# Reading a minibinder's interface with a 2'-5' RNA ligase

The starting design is a 74-residue minibinder that rests two helices and several loops against its target, the 2'-5' RNA ligase of Sphingobacterium, while its C-terminal strand pairs with the target's own strands.

Target sequence: MQIVKSIKENLKSKIGWFHSCHSLAHITICEYHADLETLSKIKKQVAEVLKYEGSQYVYFDTYNAFRNGAFYIAPALKSKQFLKKKMEAITKINISTLLSKCDEPHLTVGRDLNPEKLAVAVESFKAIDLDFFCSSIFLRKYNPAREQYDIIEEFKFGNFPKPPLEEGQLTFNF

Starting design: SLEELLALSPYTGFRTREEMEAYVKAAVELEKAGIPLRAFLPLENDPDDEDAAPERLKRVRKKNPNAQLVQIII

A model of the two together, with the target as the first chain:
Amino acid sequence: MQIVKSIKENLKSKIGWFHSCHSLAHITICEYHADLETLSKIKKQVAEVLKYEGSQYVYFDTYNAFRNGAFYIAPALKSKQFLKKKMEAITKINISTLLSKCDEPHLTVGRDLNPEKLAVAVESFKAIDLDFFCSSIFLRKYNPAREQYDIIEEFKFGNFPKPPLEEGQLTFNF
Amino acid sequence: SLEELLALSPYTGFRTREEMEAYVKAAVELEKAGIPLRAFLPLENDPDDEDAAPERLKRVRKKNPNAQLVQIII
Repeated sequence: MQIVKSIKENLKSKIGWFHSCHSLAHITICEYHADLETLSKIKKQVAEVLKYEGSQYVYFDTYNAFRNGAFYIAPALKSKQFLKKKMEAITKINISTLLSKCDEPHLTVGRDLNPEKLAVAVESFKAIDLDFFCSSIFLRKYNPAREQYDIIEEFKFGNFPKPPLEEGQLTFNF
Repeated sequence: SLEELLALSPYTGFRTREEMEAYVKAAVELEKAGIPLRAFLPLENDPDDEDAAPERLKRVRKKNPNAQLVQIII
């Protein structure tokens, strides 16, 4: 993930400060609002889902953008499918306080770039070859005093074989 | 259609680099002409928008004063 930091620093040197220029590289899955009781339920359900998830190298091979001025690094097709599967497994957890989810895995380089700054980014960055071993999902919490998100837990993939067909699955087995 | 595009995920990239480059070129020309483009995909709950996190937190705390914002990431 140091490659993403270098790309952000390179872009900052060309266009100046931008939103997300100092944020650590990550792939957002979803956001909840939660009190302590709900947070405990989220942690338990995430850990249970991840028991049966496998680890894999993931590869990123293109730059892309959203029309609103976000510039990002996108996964190769097989890595996109793997990441989407992980993201779907997490977002299917039935917690009523879900605010939002991301369907497309992406590594944000910068956000809220005006058209001129976005043009510089697109021209400056054409090829990317980035990989990492995807073996964990993280939980982070917004800290208003620091005005940033802090990682508060790591959930490693369990790699257990999936159980046989489940009959009458209910959520009371957290 | 625009209605179908708005019903999709808020995170939609370009199909090809050529489309991205063409959009950016057009966006620069429209900005020079004073025509705004950034309102095309407004997002109220954008989890990537960390600068808007204080506003999201304030909004959720109207319903539950003990609420926190938590994210799941890779």

All structures and binding effects described here come from computational prediction, not from laboratory measurement.

The binder's second helix lies along target Pro115 to Val122, and its third leans on target Tyr142 and Tyr149. Between them, an acidic loop faces target Arg111. Edits always refer to binder residues. Each design is built from and compared with the working design, meaning the best one so far.

## The loops and the second helix

What does L41M do to a loop position where leucine has no lasting contact with the target? Predicted binding is essentially unchanged. Methionine finds no steady partner either, which probably explains why the swap matters so little. Leu41 stays.

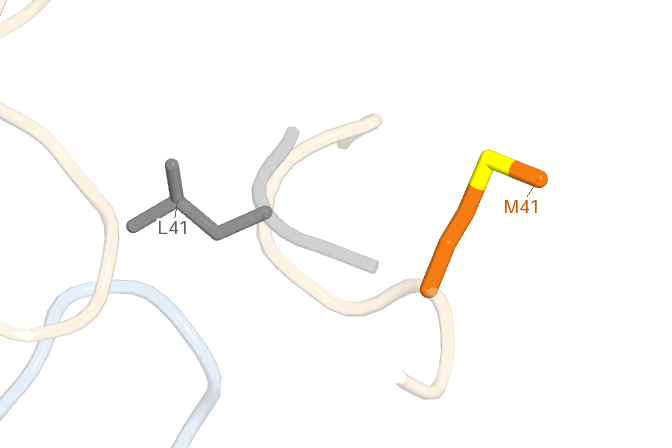
L41M, with the old binder overlaid on the new pose, shows the old side chain in gray and the new in orange, while target residues, blue in close-ups, are too distant to appear. The close-ups each come from a single predicted structure, whose polar contacts are dashed; only those that persist from model to model count as bonds in the text.

Binder Tyr11, in another loop, only grazes target Phe66 and Glu104, so how does Y11K fare? The edit is predicted to be helpful. Lys11 settles against target Phe66, while binder Pro10 gains a backbone hydrogen bond to target Asn68, and binder Ala39 and Phe40 meet target Arg67 and Asn68, respectively. A slender, flexible lysine may let these loops sit closer than the tyrosine ring does. Y11K joins the working design.

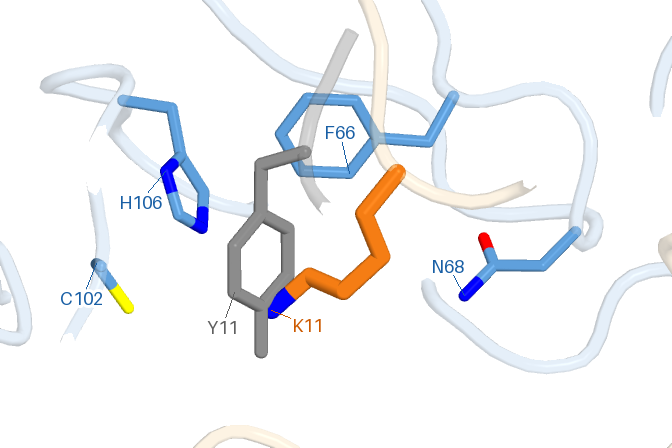
Y11K is shown with target Phe66, Asn68, Cys102 and His106.

What happens with E31Y+I72A? Binder Glu31, on the second helix, touches target Pro115, while binder Ile72, on the strand, nestles among target Ile29, Cys30, Tyr32, Ile90 and Ile137. Together the edits are predicted to strengthen binding, and both are carried forward.

Tyr31 hydrogen-bonds to target Asn114 and lies across Asn114, Pro115 and Glu116. Ala72 keeps the backbone hydrogen bonds to target Ile29 and Cys30 but packs against Ile29 alone, and binder Ile74 now reaches target Ile137. Broader coverage by the ring could help, as could a less crowded strand, but the two contributions cannot be separated.

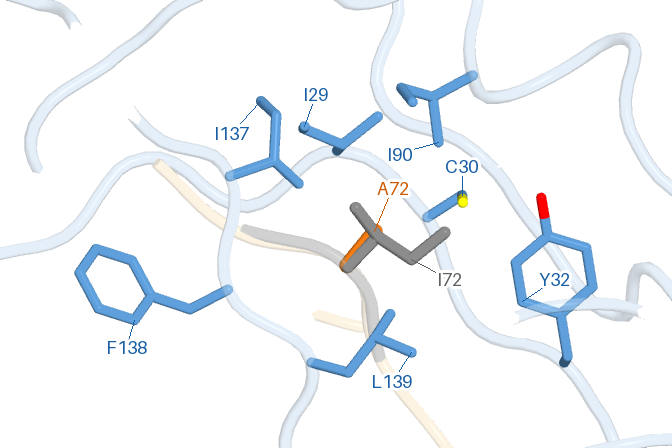
I72A is shown among target residues including Ile29, Cys30, Tyr32 and Ile137.

## The strand and the charged contacts

With the side chain of binder Ala72 touching only target Ile29, what comes of A72L? Predicted binding stays about level, so alanine remains. Leucine keeps the backbone bonds and adds packing with target Cys30, Tyr32, Val46, Ile137 and Leu139. However, binder Ile74 loses target Ile137, and binder Leu57 loses target Pro144. The gains and losses may cancel.

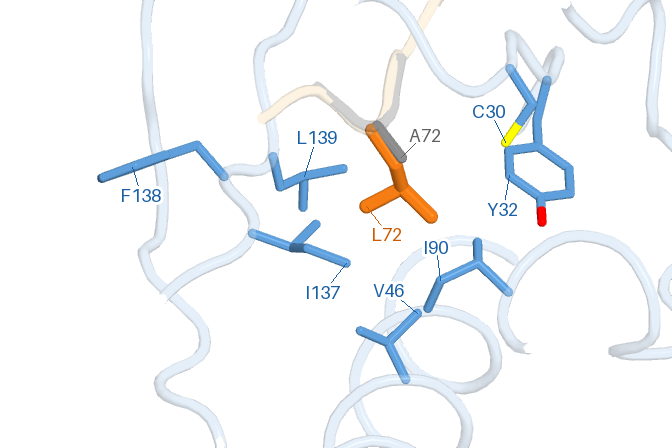
A72L appears with target residues including Tyr32, Val46, Ile137 and Leu139.

How does Y31R+D49N compare, given that binder Tyr31 covers target Asn114 to Glu116 and binder Asp49 forms a salt bridge with target Arg111? The pair is predicted to be harmless, without an advantage, and is not kept. Arg31 covers the same patch, trading the hydrogen bond for a salt bridge to target Glu116, while Asn49 holds target Arg111 through a hydrogen bond. Each site retains a polar partner, which may be enough.

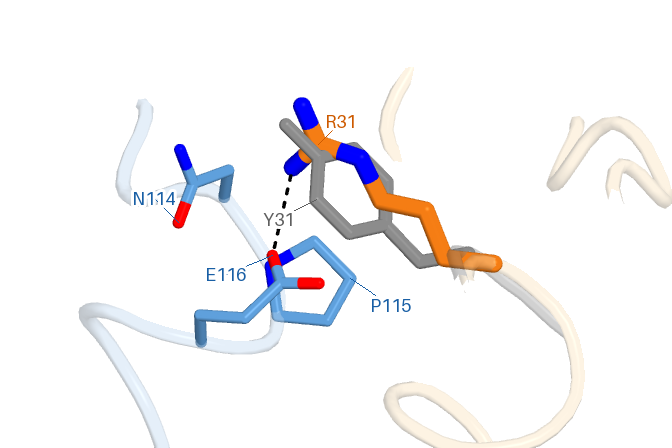
Y31R is drawn beside target Asn114, Pro115 and Glu116.

Binder Arg56, on the third helix, makes a salt bridge with target Glu31 and a hydrogen bond to target Tyr149. What follows from R56V? Predicted binding is reduced, and arginine stays. Valine merely brushes target Leu99, and binder Leu69 also loses contact with target Glu31. The likely cause is that a short, nonpolar side chain can replace neither of arginine's polar links.

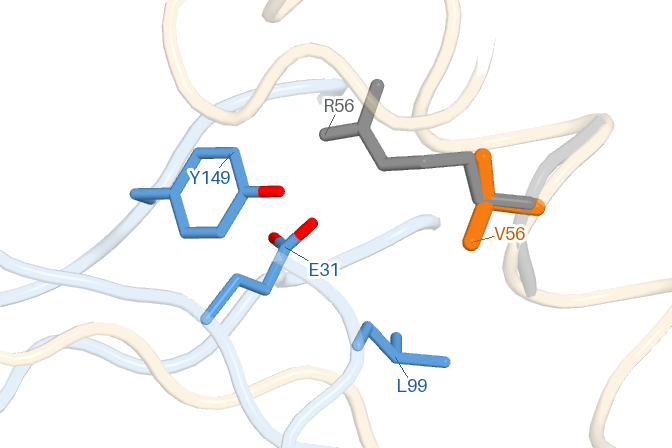
R56V is shown with target Glu31, Leu99 and Tyr149.

On the same helix, binder Asp51 hydrogen-bonds to target His19 and pairs with the charge of target Arg111. What does D51L do? It is predicted to leave binding much as it is, and is set aside. Leucine still rests against target His19. Binder Asp46 picks up a salt bridge to target Arg111, suggesting that neighboring acids can cover for one another, though binder Asp49 now sits near the like charge of target Asp112.

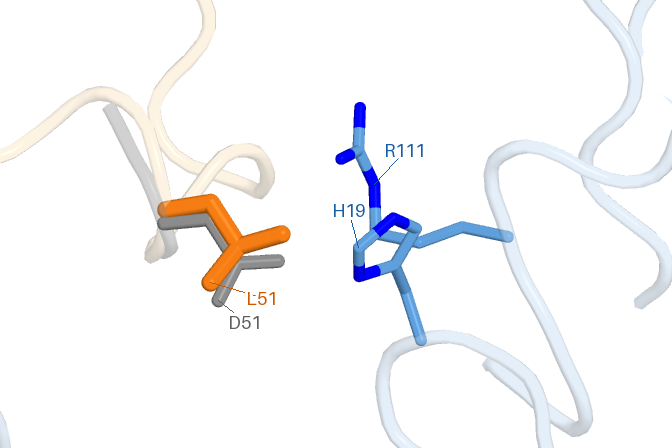
D51L is pictured with target His19 and Arg111.

What about D49L+A72I, which replaces one of the acids paired with target Arg111 and the alanine beside target Ile29? This design is predicted to weaken binding greatly, and neither edit is kept. Leu49 touches target Arg111 without balancing its charge. Ile72 retains the backbone bonds and packs against target Ile29, Cys30, Tyr32 and Ile90.

Since asparagine at binder position 49 and leucine at 72 appear in tolerated designs, the cost may come from losing all polarity at 49, from isoleucine's branching close to the backbone at 72, or from both. Neither edit is tested alone.

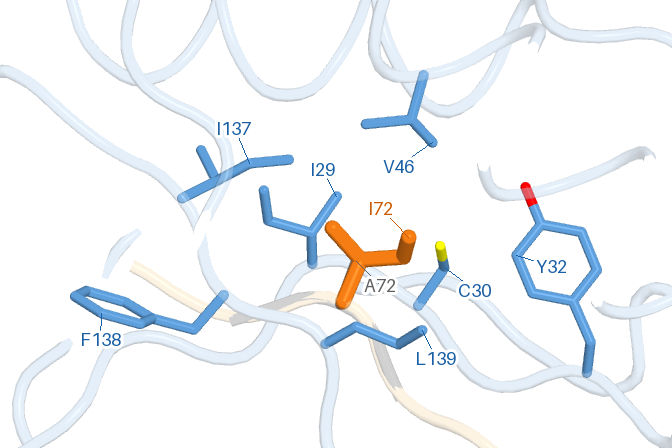
A72I is shown amid target residues including Ile29, Cys30 and Tyr32.

Binder Gln68 pairs its backbone with target Ala34 and touches target Lys141, while binder Val70 pairs with target Tyr32 and contacts target Leu39 and Leu139. How does the strand take Q68F+V70I? The combination is predicted to be harmful and is dropped.

The pose shifts. Phe68 now bonds to the backbone of target Tyr32 and packs with target Leu39 and Leu139, among others, while Ile70 takes over the bonds to target Ile29 and Cys30. The strand thus appears to slip by two residues. Binder Asp51 loses target His19 and binder Pro47 loses target Ser100, so the new hydrophobic packing may come at the expense of the wider fit.

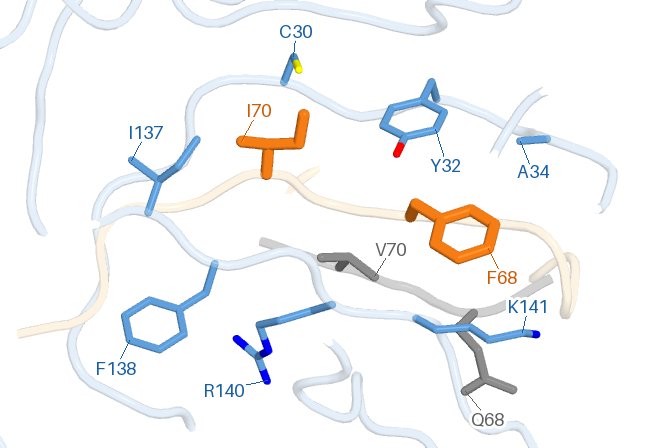
Q68F+V70I is shown with the old binder overlaid on the new pose, near target residues including Cys30, Tyr32, Ala34 and Lys141.

## The helix faces

Binder Ala27, on the second helix, sits against target Pro115. What is the effect of A27Y? It is predicted to weaken binding, so alanine is retained. Despite its size, tyrosine hardly meets the proline, and binder Asp51 loses its packing against target His19. A methyl group probably suits this close approach better than a ring.

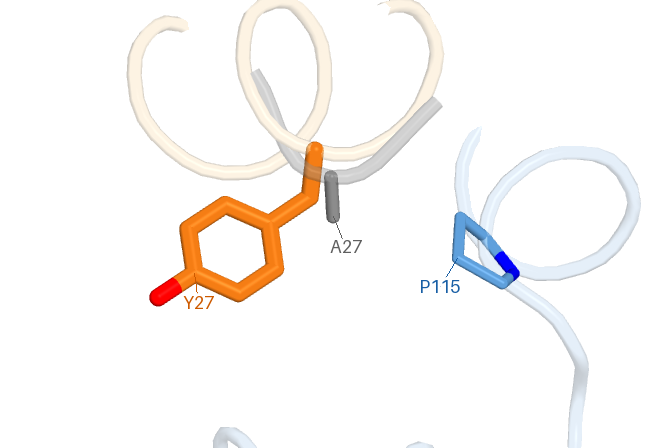
A27Y is drawn next to target Pro115.

Where does R56Y+L69Y lead? Binder Arg56 bonds to target Glu31 and Tyr149, and binder Leu69, on the strand, lies against target Glu31 and Tyr142. Predicted binding is sharply reduced, and the working design stands.

Tyr56 rests on target Leu99. Tyr69 keeps the backbone pairing with target Tyr142, hydrogen-bonds to target Glu31 and adds contacts with target Leu99 and Tyr149. Yet the salt bridge is gone, and binder Leu57 and Val60 lose target Pro144 and Leu99, respectively. In light of R56V, removing arginine probably accounts for part of the drop, and two bulky rings may add crowding.

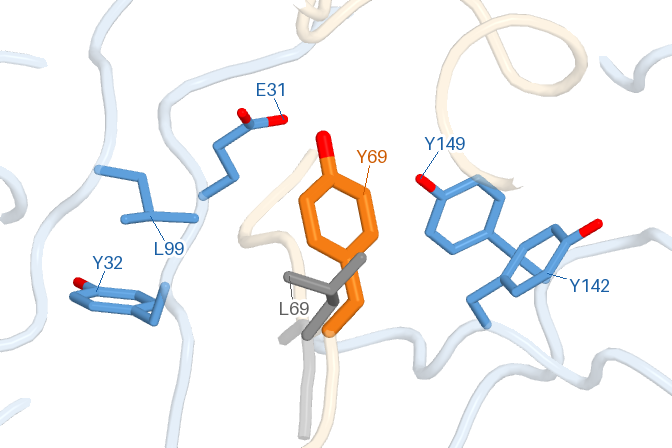
L69Y appears with target Glu31, Tyr32, Leu99, Tyr142 and Tyr149.

## The two ends of the binder

Does L6F matter on the first helix, where leucine makes no regular contact with the target? The edit is predicted to be neutral and is not adopted. Phe6 gains a backbone hydrogen bond to target Arg67, but its ring finds no packing partner, which may be why little changes.

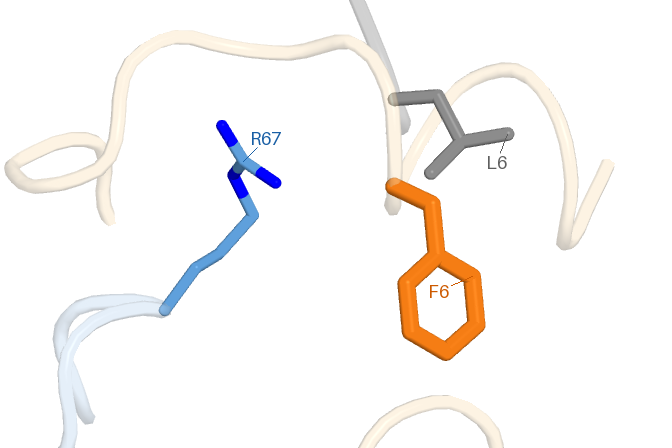
L6F is shown with target Arg67.

At the other end, binder Ile74 lies among target Ile27, Ile29, Phe132, Cys134 and Ile137. How does I74M do there? Predicted binding is about the same, so isoleucine stays. Methionine preserves the backbone pairing with target Ile27 and exchanges target Phe132 for Leu83 and Met87. This pocket seems to accept either hydrophobic shape.

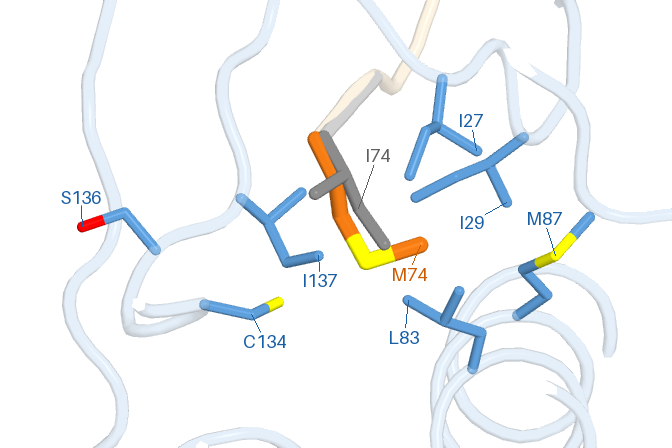
I74M is pictured among target residues including Ile27, Ile29, Leu83 and Met87.

What does T12R bring to a loop position that only skims target Ala65, Phe66, Arg67 and Glu104? It is predicted to be harmless but no better, and threonine remains. Arg12 makes a backbone hydrogen bond to target Arg67 and no salt bridge, so its charge apparently goes unused.

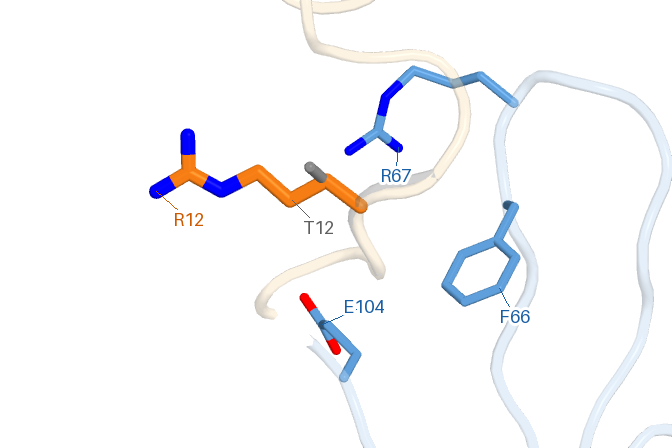
T12R is drawn with target Phe66, Arg67 and Glu104.

Nearby, binder Leu8 makes only glancing contact with target Arg67. What happens when L8G removes its side chain? Predicted binding is improved, and the edit enters the working design. Glycine's contact with target Arg67 is also faint. Elsewhere, binder Asn45 gains target Leu99, while binder Phe40 and Asp49 lose packing against target Asn114 and Arg111, respectively. These contacts do not explain the gain, though glycine may let the loop turn more easily.

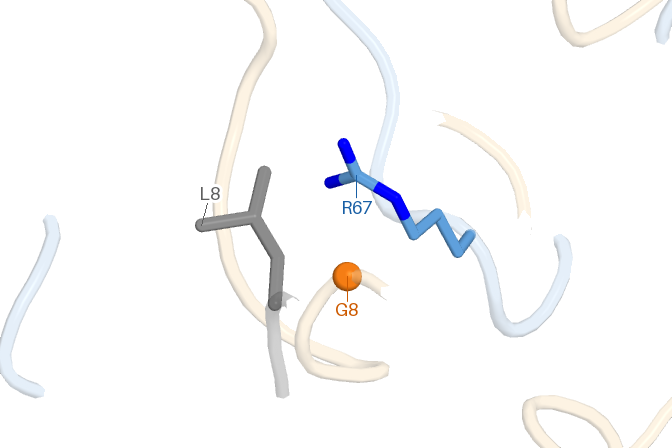
L8G is shown beside target Arg67.

## The interface as a whole

The best design overall carries L8G+Y11K+E31Y+I72A. Its predicted binding is greatly improved over the start, and its interface is modelled with confidence.

Final design: SLEELLAGSPKTGFRTREEMEAYVKAAVELYKAGIPLRAFLPLENDPDDEDAAPERLKRVRKKNPNAQLVQAII

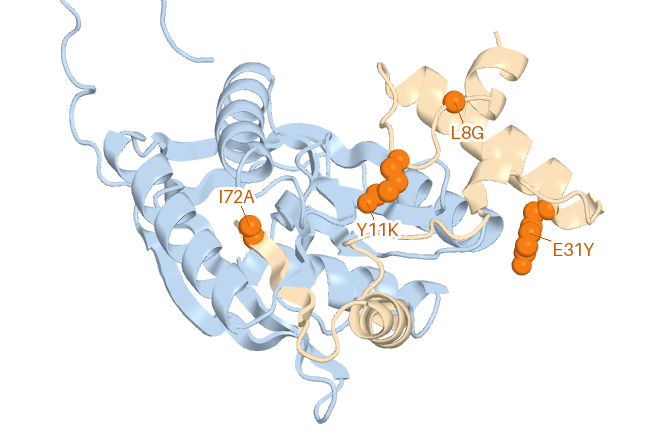
The final complex shows the target in pale blue and the binder in pale orange, with side chains that differ from the start as orange spheres.

The predictions favor a binder strand, residues 68 to 74, that pairs with target strands on both sides and holds its register. Alanine suffices at 72, where leucine is tolerated, and isoleucine or methionine serves at 74. Enlarging binder Gln68 and Val70 together into Phe and Ile is disfavored.

On the binder's helices, they favor a small residue at 27 against target Pro115 and arginine at 56 to reach target Glu31 and Tyr149. Tyrosine or arginine at binder position 31 can span target Asn114 to Glu116, although neither is tested alone. In the binder's loops, they favor Gly8, Lys11 and polar partners for target Arg111. The other changes they argue against are a ring at 27, the loss of Arg56, and leucine at 49 combined with isoleucine at 72.